Binder variants against a bacterial YdhG-like protein

The site on this bacterial YdhG-like domain-containing protein posed a problem of mixed chemistry. Its strands and loops placed aromatic and aliphatic side chains among acidic and basic ones, so a binder had to cover nonpolar surface while leaving the charged groups with either partners or water. All structures and changes in binding described here came from computational prediction, not measurement.

Target sequence: MEEENSPSQLIDARIEELNDWRGGTLALVRKLIKEADPDVVEEWKWRGVPVWSHAGIICTGETYKSVVKLTFAKGASLEDPASLFNSSLEGNTRRAIDIHEGEKIDEEALKGLIRAAMALNLSTRAGRSQKRSKSA

The starting design was a helical minibinder of 84 residues: SVMDEFRRLAEEFLEAMRKLSKSKKYLAEAQRAQQRVMNYVRENYDELSSEMDELRAAIDEGESMIDYLRKFARHVREILRKNQ

Predicted starting complex, target first:
Amino acid sequence: MEEENSPSQLIDARIEELNDWRGGTLALVRKLIKEADPDVVEEWKWRGVPVWSHAGIICTGETYKSVVKLTFAKGASLEDPASLFNSSLEGNTRRAIDIHEGEKIDEEALKGLIRAAMALNLSTRAGRSQKRSKSA
Amino acid sequence: SVMDEFRRLAEEFLEAMRKLSKSKKYLAEAQRAQQRVMNYVRENYDELSSEMDELRAAIDEGESMIDYLRKFARHVREILRKNQ
């Protein structure tokens, strides 16, 4: 199990490759995700998208020319008391946070969203697992 | 406009998909046209963020490239429909 081929190493490399404010922002977001969910699994999907998962996808972290975008796979089902979602607002399931250069991240609110996403994944998985396991 | 150029690239992609439906020799053309659509949306994300959301719903889930392109085409058509 070599670090050079792991999703975590690929995320490390993306952060370094960006070499501008987006790298720093992605690094901070990653740190906050790991703080909120120490058991989170890092993945590298769809030909280069960092993904954070715990019993399903929590969020993704994509970088564009002027934006770092965090997309929460089940964001439409999450309470967002700090109104962090500012993008993908009409999606059926997804909601996103577009972060621009110089914008401050509300770190405690972001960790709260990550924990809520994890909890939703776990409750959904428990329901599916309970249904299938008990009927067998 | 940004939406006019998106429409132009989208129609090129959909035409490539029509040709692909008749012969698999057009697969590479359809792939290139799909990439031009995605690259344009990435380059113009500030104006096309909702379109990016729609197109990302066509995530490659390990099916054949032709099936992925058909899924992508469905979402392209939805964008064009919503912008009428």

Each step applied one or more swaps to the parent, meaning the best design up to that point. The starting design had no reliable pose on the target, so its contacts could not be assigned.

The first step was Tyr45Leu, in binder helix 2, where the tyrosine had no known partner. The variant ranked worse and also lacked a dependable pose. Leucine gave up both the ring and the hydroxyl, but no contacts showed whether either loss was responsible.

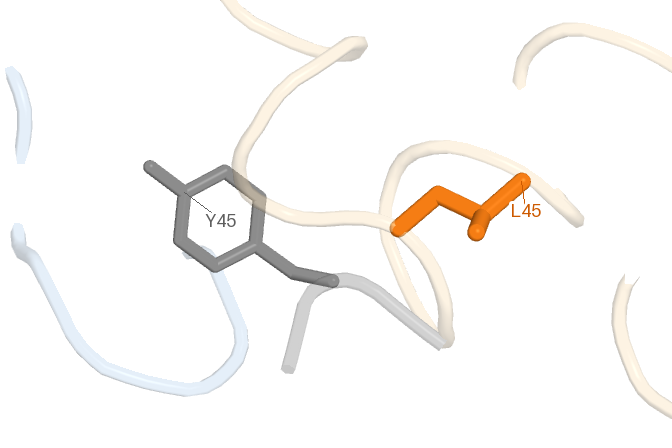
Tyr45Leu is shown with the old binder laid onto the new pose, the old side chain gray and the new one orange; target residues, blue in close-ups, are too distant to appear here. Each close-up shows one of several predicted models, with close polar atoms joined by dashes; the text goes by what most predictions agree on, which may be fewer bonds.

Tyr45Arg/Asp53Glu/Arg56Glu changed the same tyrosine and two charged residues farther along helix 2, none with assigned contacts. It came out behind in the prediction. Its placement stayed uncertain, and losing the ring could not be separated from lengthening one acid or reversing a charge.

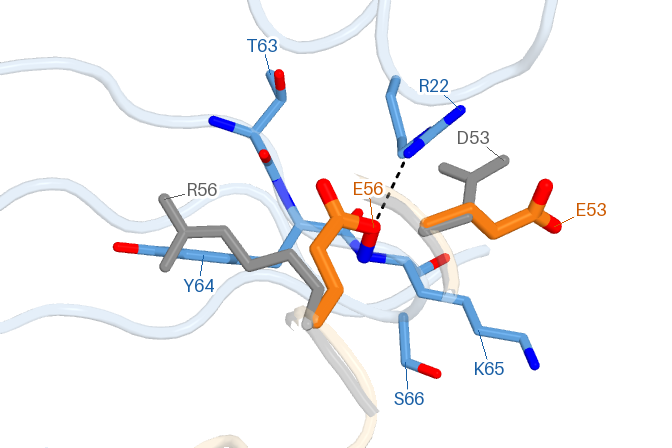
Arg56Glu and Asp53Glu appear with target Arg22, Thr63, Tyr64, Lys65 and Ser66, the old binder overlaid on the new pose.

Glu43Asp shortened an acidic side chain of helix 2 whose partners were unknown. The ranking was essentially unchanged. Asp43 only grazed target Lys65, suggesting a peripheral position where a conservative swap mattered little.

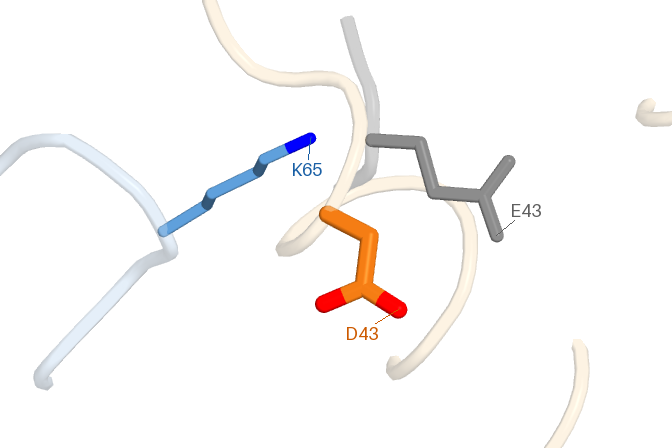
Glu43Asp is shown beside target Lys65.

Arg56Lys exchanged one basic residue for another on helix 2, again with no earlier contacts for comparison. It ranked about level with the parent. Lys56 formed a salt bridge with target Glu62, a hydrogen bond to Thr71 and a backbone hydrogen bond with Arg94. These plausible polar contacts brought no net predicted gain, perhaps because they only repaid the cost of shedding water.

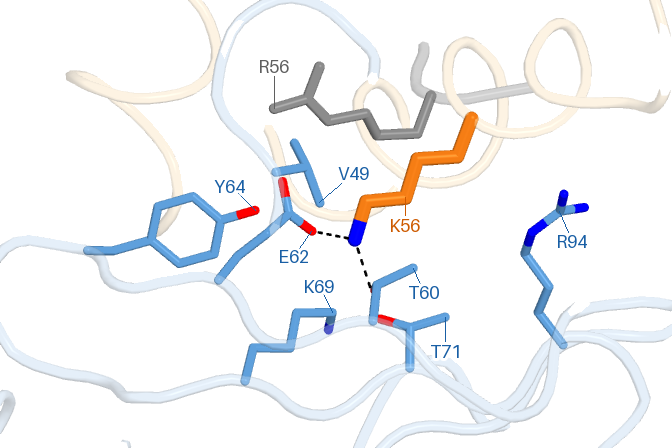
Arg56Lys is shown among target residues including Glu62, Lys69, Thr71 and Arg94.

Met52Leu/Ala57Ser/Asp60Val altered three helix 2 residues with no established partners. The variant performed much like the parent in silico and did not settle into a trustworthy pose. In this combination, replacing an acid with a small branched hydrophobe made no evident difference.

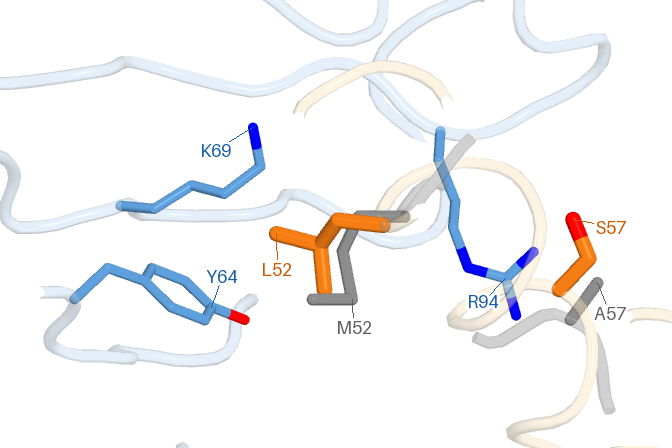
Met52Leu and Ala57Ser are shown with target Tyr64, Lys69 and Arg94.

Arg56Leu removed the positive charge from a position still unplaced in the parent. It came out neither ahead nor behind. Leu56 lay against target Tyr64, but neither that contact nor the loss of charge was enough to move the ranking.

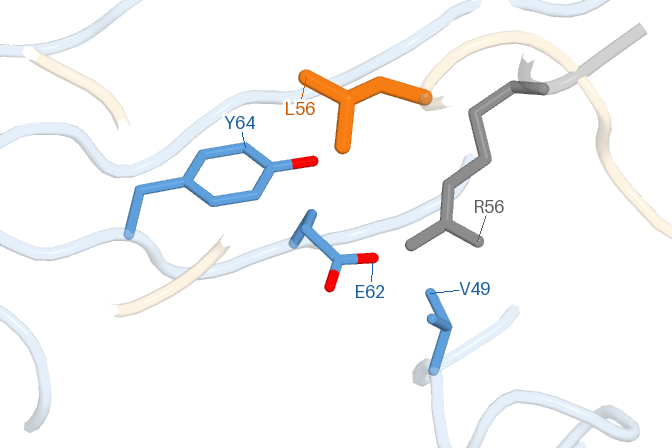
Arg56Leu appears with target Val49, Glu62 and Tyr64.

Tyr45Arg was next made alone, with the tyrosine's contacts still undefined. It underperformed in silico and yielded no reliable pose. Since leucine had also fallen behind, the position seemed to need something that neither an aliphatic nor a long basic side chain supplied.

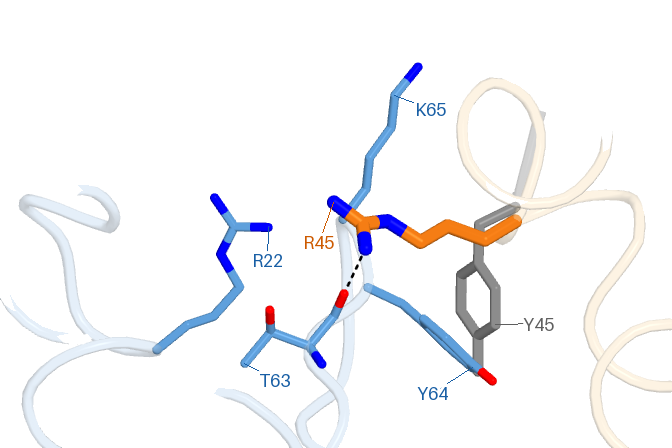
Tyr45Arg is shown with target Arg22, Thr63, Tyr64 and Lys65, the old binder laid onto the new pose.

Tyr45Arg/Ile59Val/Asp60Asn combined that swap with a smaller hydrophobe and a neutral amide late in helix 2, where contacts were likewise unknown. The combination ranked worse, and its placement was unresolved. Tyr45Arg could have accounted for the decline by itself, so little could be concluded about the other swaps.

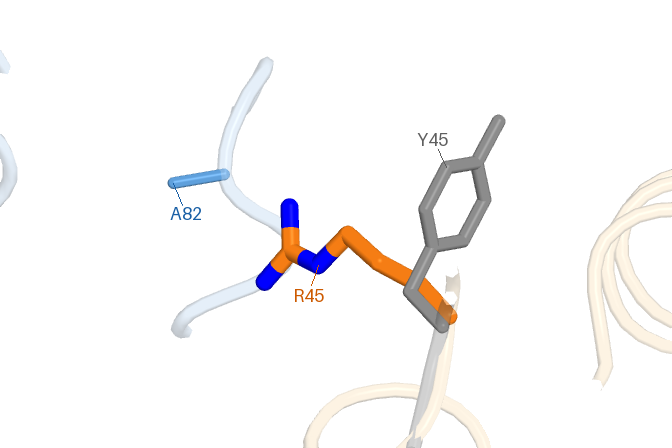
Tyr45Arg appears near target Ala82, with the old binder superimposed on the new pose.

Asp60Phe put an aromatic ring in place of a short helix 2 acid with no assigned partner. This variant came out far ahead in the prediction and became the parent. The binder now had a defined pose, with Phe60 nestled against target Ile57, Thr60, Thr71, Ala73 and Arg94. Their aliphatic groups, including the threonine methyls and the arginine stem, probably offered a patch suited to a broad nonpolar ring. Merely removing the acid seemed insufficient, since the earlier combination containing valine had gained nothing.

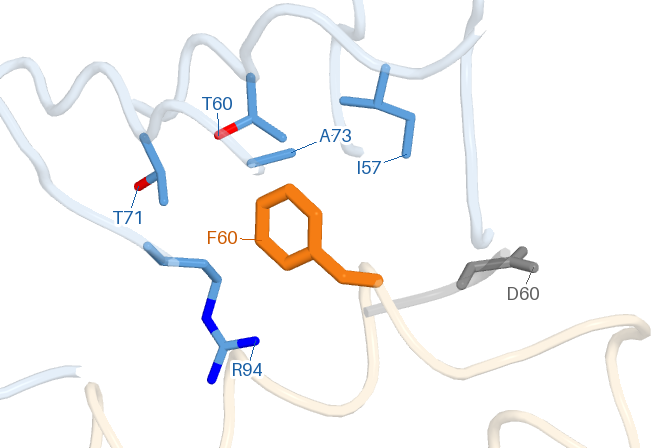
Asp60Phe is shown with target Ile57, Thr60, Thr71, Ala73 and Arg94, the old binder overlaid on the new pose.

Met65Val changed a helix 3 residue that rested against Trp46 and Arg47 in a target loop. It ranked far worse. Val65 only brushed Trp46 and no longer reached Arg47. Elsewhere, binder Tyr45 lost its packing against target Lys69, while binder Gln35 gained a hydrogen bond to the backbone of target Trp46. Valine was probably too short to span the gap to the loop, and its branching near the backbone may also have suited the helix poorly.

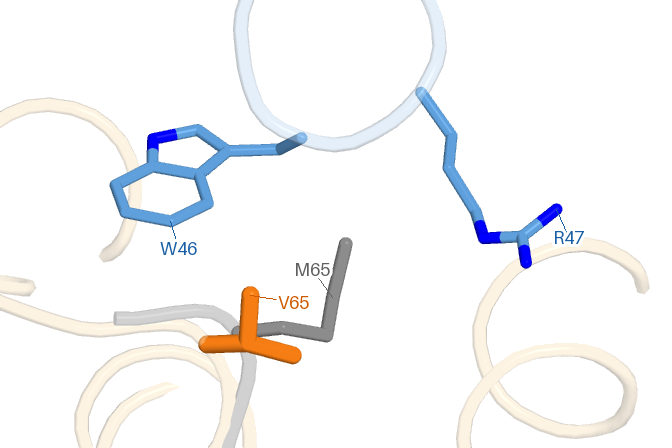
Met65Val is shown beside target Trp46 and Arg47.

Tyr68Phe removed the hydroxyl from a helix 3 ring that leaned on target Trp46. The prediction hardly moved, and the parent was kept. Phe68 preserved the contact, and binder Gln35 again gained a hydrogen bond to the Trp46 backbone. The hydroxyl therefore appeared dispensable.

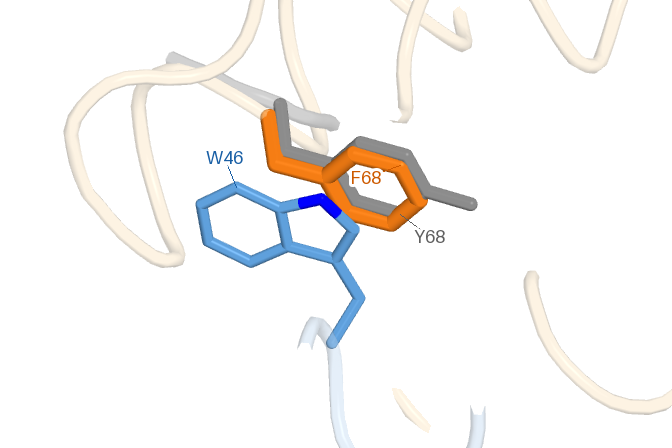
Tyr68Phe is shown with target Trp46.

Asp46Ser/Ala57Val/Glu63Val changed two helix 2 residues and one in the following loop, which made glancing contact with target Ser66, Arg94 and Trp46, respectively. The variant ranked about the same and was not carried forward. Ser46 had no persistent partner, Val57 packed against Arg94, and Val63 still only skimmed Trp46. Binder Asp53 lost its hydrogen bond to target Ser88, so small gains and losses may have cancelled.

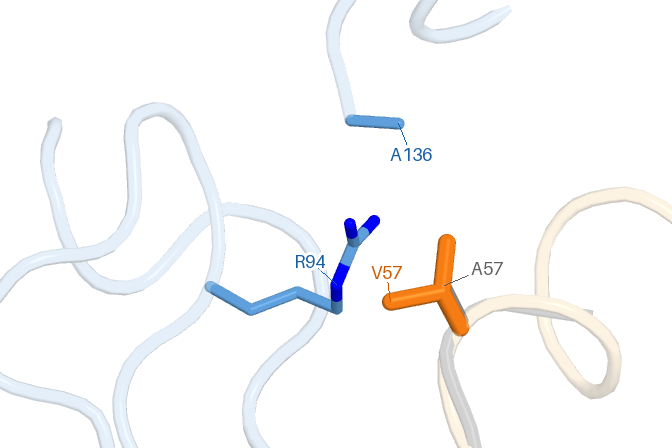
Ala57Val appears with target Arg94 and Ala136.

The next step was Tyr45Phe/Asp53Thr/Met65Glu. In the parent, Tyr45 lay against target Tyr64, Val67 and Lys69 and hydrogen-bonded to Lys69 and Asp98. Binder Asp53 bonded to target Ser88, and Met65 touched target Trp46 and Arg47. The variant fell far behind in the prediction. Its pose shifted, Phe45 and Thr53 had no stable contacts, Glu65 lay against Trp46, and binder Arg42 lost its salt bridge to target Glu62. Removing the hydroxyl that linked Tyr45 to charged target groups was a plausible cause, although the accompanying swaps prevented a firm assignment.

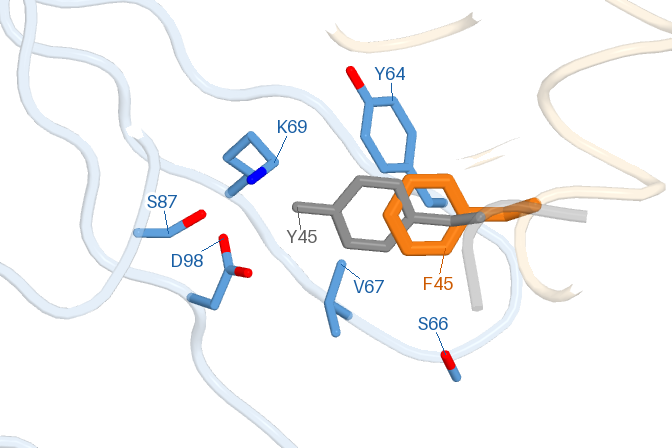
Tyr45Phe is shown among target residues including Tyr64, Val67, Lys69 and Asp98.

Tyr45Arg/Ile59Gly/Tyr68Phe involved the same Tyr45 network and two residues touching target Trp46. Of these, Ile59 also made a backbone hydrogen bond with Trp46 and packed against target Val49. The design underperformed by a wide margin in silico and could no longer be placed reliably. Tyr68Phe had been neutral alone, which pointed to the other swaps. Arginine at 45 had already ranked worse, and glycine at 59 removed a hydrophobic side chain while probably loosening the helix.

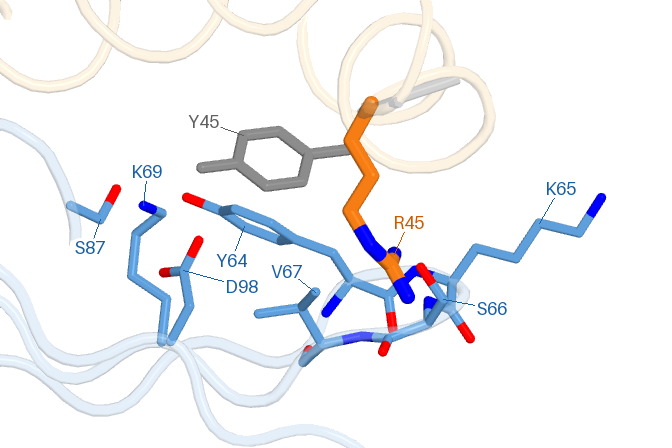
Tyr45Arg appears with target residues including Tyr64, Val67, Lys69 and Asp98, the variant laid onto the parent's pose.

Asp53Tyr/Arg56Tyr/Phe60Tyr placed tyrosines along one face of helix 2. Asp53 had bonded to target Ser88, and Phe60 had covered the patch around target Ile57 and Ala73. Arg56 had packed against target Lys69 and Thr71 and hydrogen-bonded to Thr71 and Ser88, with its charge close to those of Lys69 and Arg94. The result ranked far worse, with no credible pose left to explain it. The rings may have crowded the interface, or the new hydroxyl at 60 may have lacked a partner.

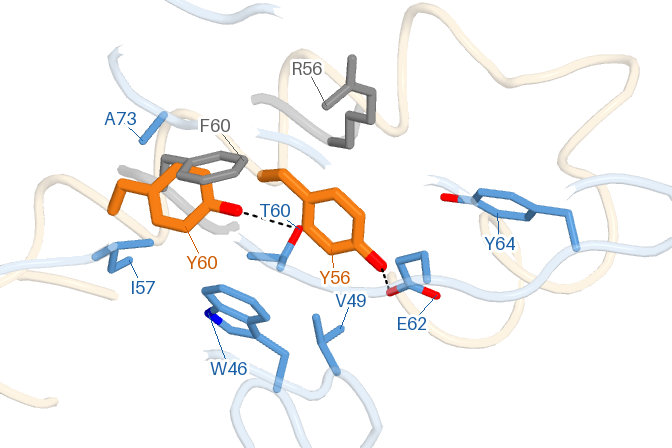
Arg56Tyr and Phe60Tyr are shown with target Trp46, Val49, Ile57, Thr60, Glu62, Tyr64 and Ala73.

Met38His/Ala58Trp/Ser64Trp changed residues at the margin of the interface. Met38 in helix 2 just reached target Glu62, while Ala58 in that helix and Ser64 in the loop lightly touched target Trp46. The variant came out far behind in the prediction and lost its defined pose. Such faint original contacts did not explain the drop, though tryptophans in place of small residues could have obstructed docking or disturbed the binder's own fold.

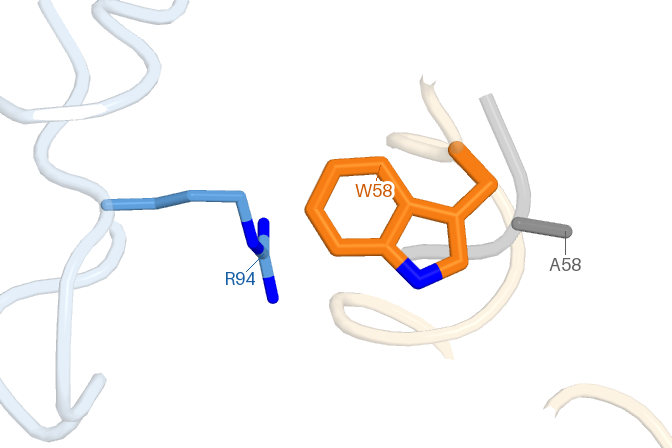
Ala58Trp is shown near target Arg94.

Met52Ala/Arg56Ser/Met65Glu shortened two helix 2 side chains and put an acid on helix 3. Met52 had touched target Tyr64, Arg56 had sat near target Lys69 and Arg94 while bonding to Thr71 and Ser88, and Met65 had rested on target Trp46 and Arg47. The variant ranked better and became the parent. Ala52 still met Tyr64, Ser56 only grazed target Glu62 and Arg94, and Glu65 packed against Arg47. Binder Asp53 gained a salt bridge to target Lys69, binder Asp46 a hydrogen bond to Ser66, and binder Tyr45 packing against Asp98. In exchange, binder Arg42 lost its salt bridge to Glu62, Tyr45 its packing against Lys69, and Ile59 its packing against Trp46.

Removing Arg56 may have eased repulsion and left room for Asp53 to pair with target Lys69. However, Arg56Leu had been neutral before Phe60 was present, so any such benefit seemed to depend on context. Glu65 offered length and a charge complementary to target Arg47, but it had also appeared in a variant that ranked far worse. No single swap could be given the credit.

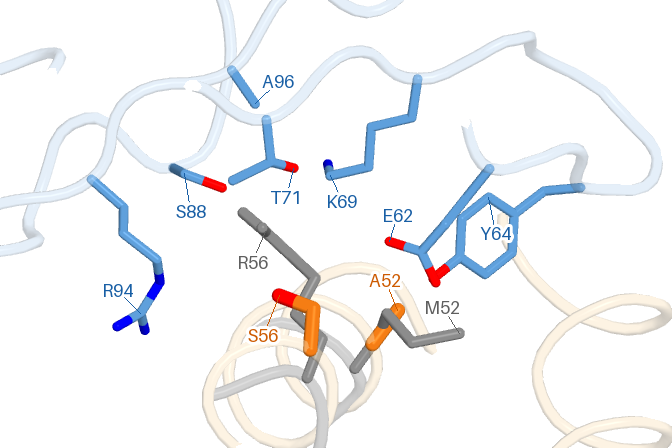
Arg56Ser and Met52Ala are shown with target residues including Glu62, Tyr64, Lys69 and Arg94.

The best design overall carried Met52Ala/Arg56Ser/Asp60Phe/Met65Glu, ranked far better than the start and had a confidently predicted interface. Its sequence was: SVMDEFRRLAEEFLEAMRKLSKSKKYLAEAQRAQQRVMNYVRENYDELSSEADELSAAIFEGESEIDYLRKFARHVREILRKNQ

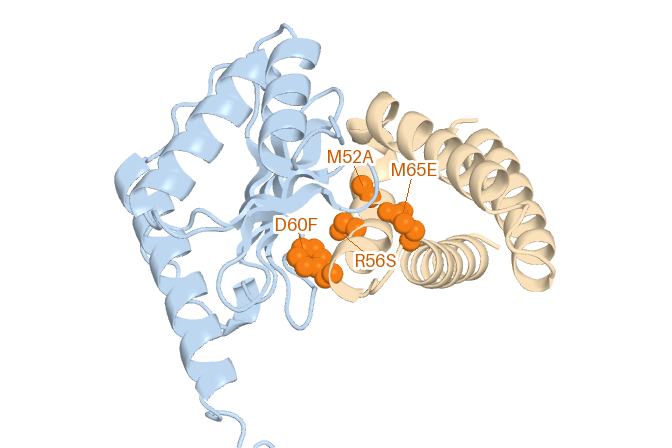
The whole final complex is shown with the target pale blue, the binder pale orange and the side chains that differ from the start as orange spheres.

Taken together, the predictions favored a helix presenting two aromatic anchors of different character. Phenylalanine at binder position 60, the only swap to improve the ranking alone, covered the patch formed by target Ile57, Thr60, Thr71, Ala73 and Arg94. Tyrosine at 45 supplied a ring for target Tyr64 and Val67 and hydrogen bonds for Lys69 and Asp98, and every variant that replaced it fell behind. Between the anchors, the favored combination had small residues at 52 and 56 and an aspartate at 53 facing target Lys69 and Ser88.

Around this core, binder Ile59 provided a hydrophobic contact with target Val49 and a backbone hydrogen bond with Trp46, while either tyrosine or phenylalanine at 68 packed against that tryptophan. Target Arg47 was met by binder Gln31 and by a long side chain at 65, methionine or, in the final combination, glutamate. Binder Arg42 and Asp46 engaged the target stretch from Tyr64 to Ser66. The predictions disfavored valine at 65 and, on the weaker evidence of combined swaps, glycine at 59, tyrosines together at 53, 56 and 60, and tryptophans at the small marginal positions 58 and 64.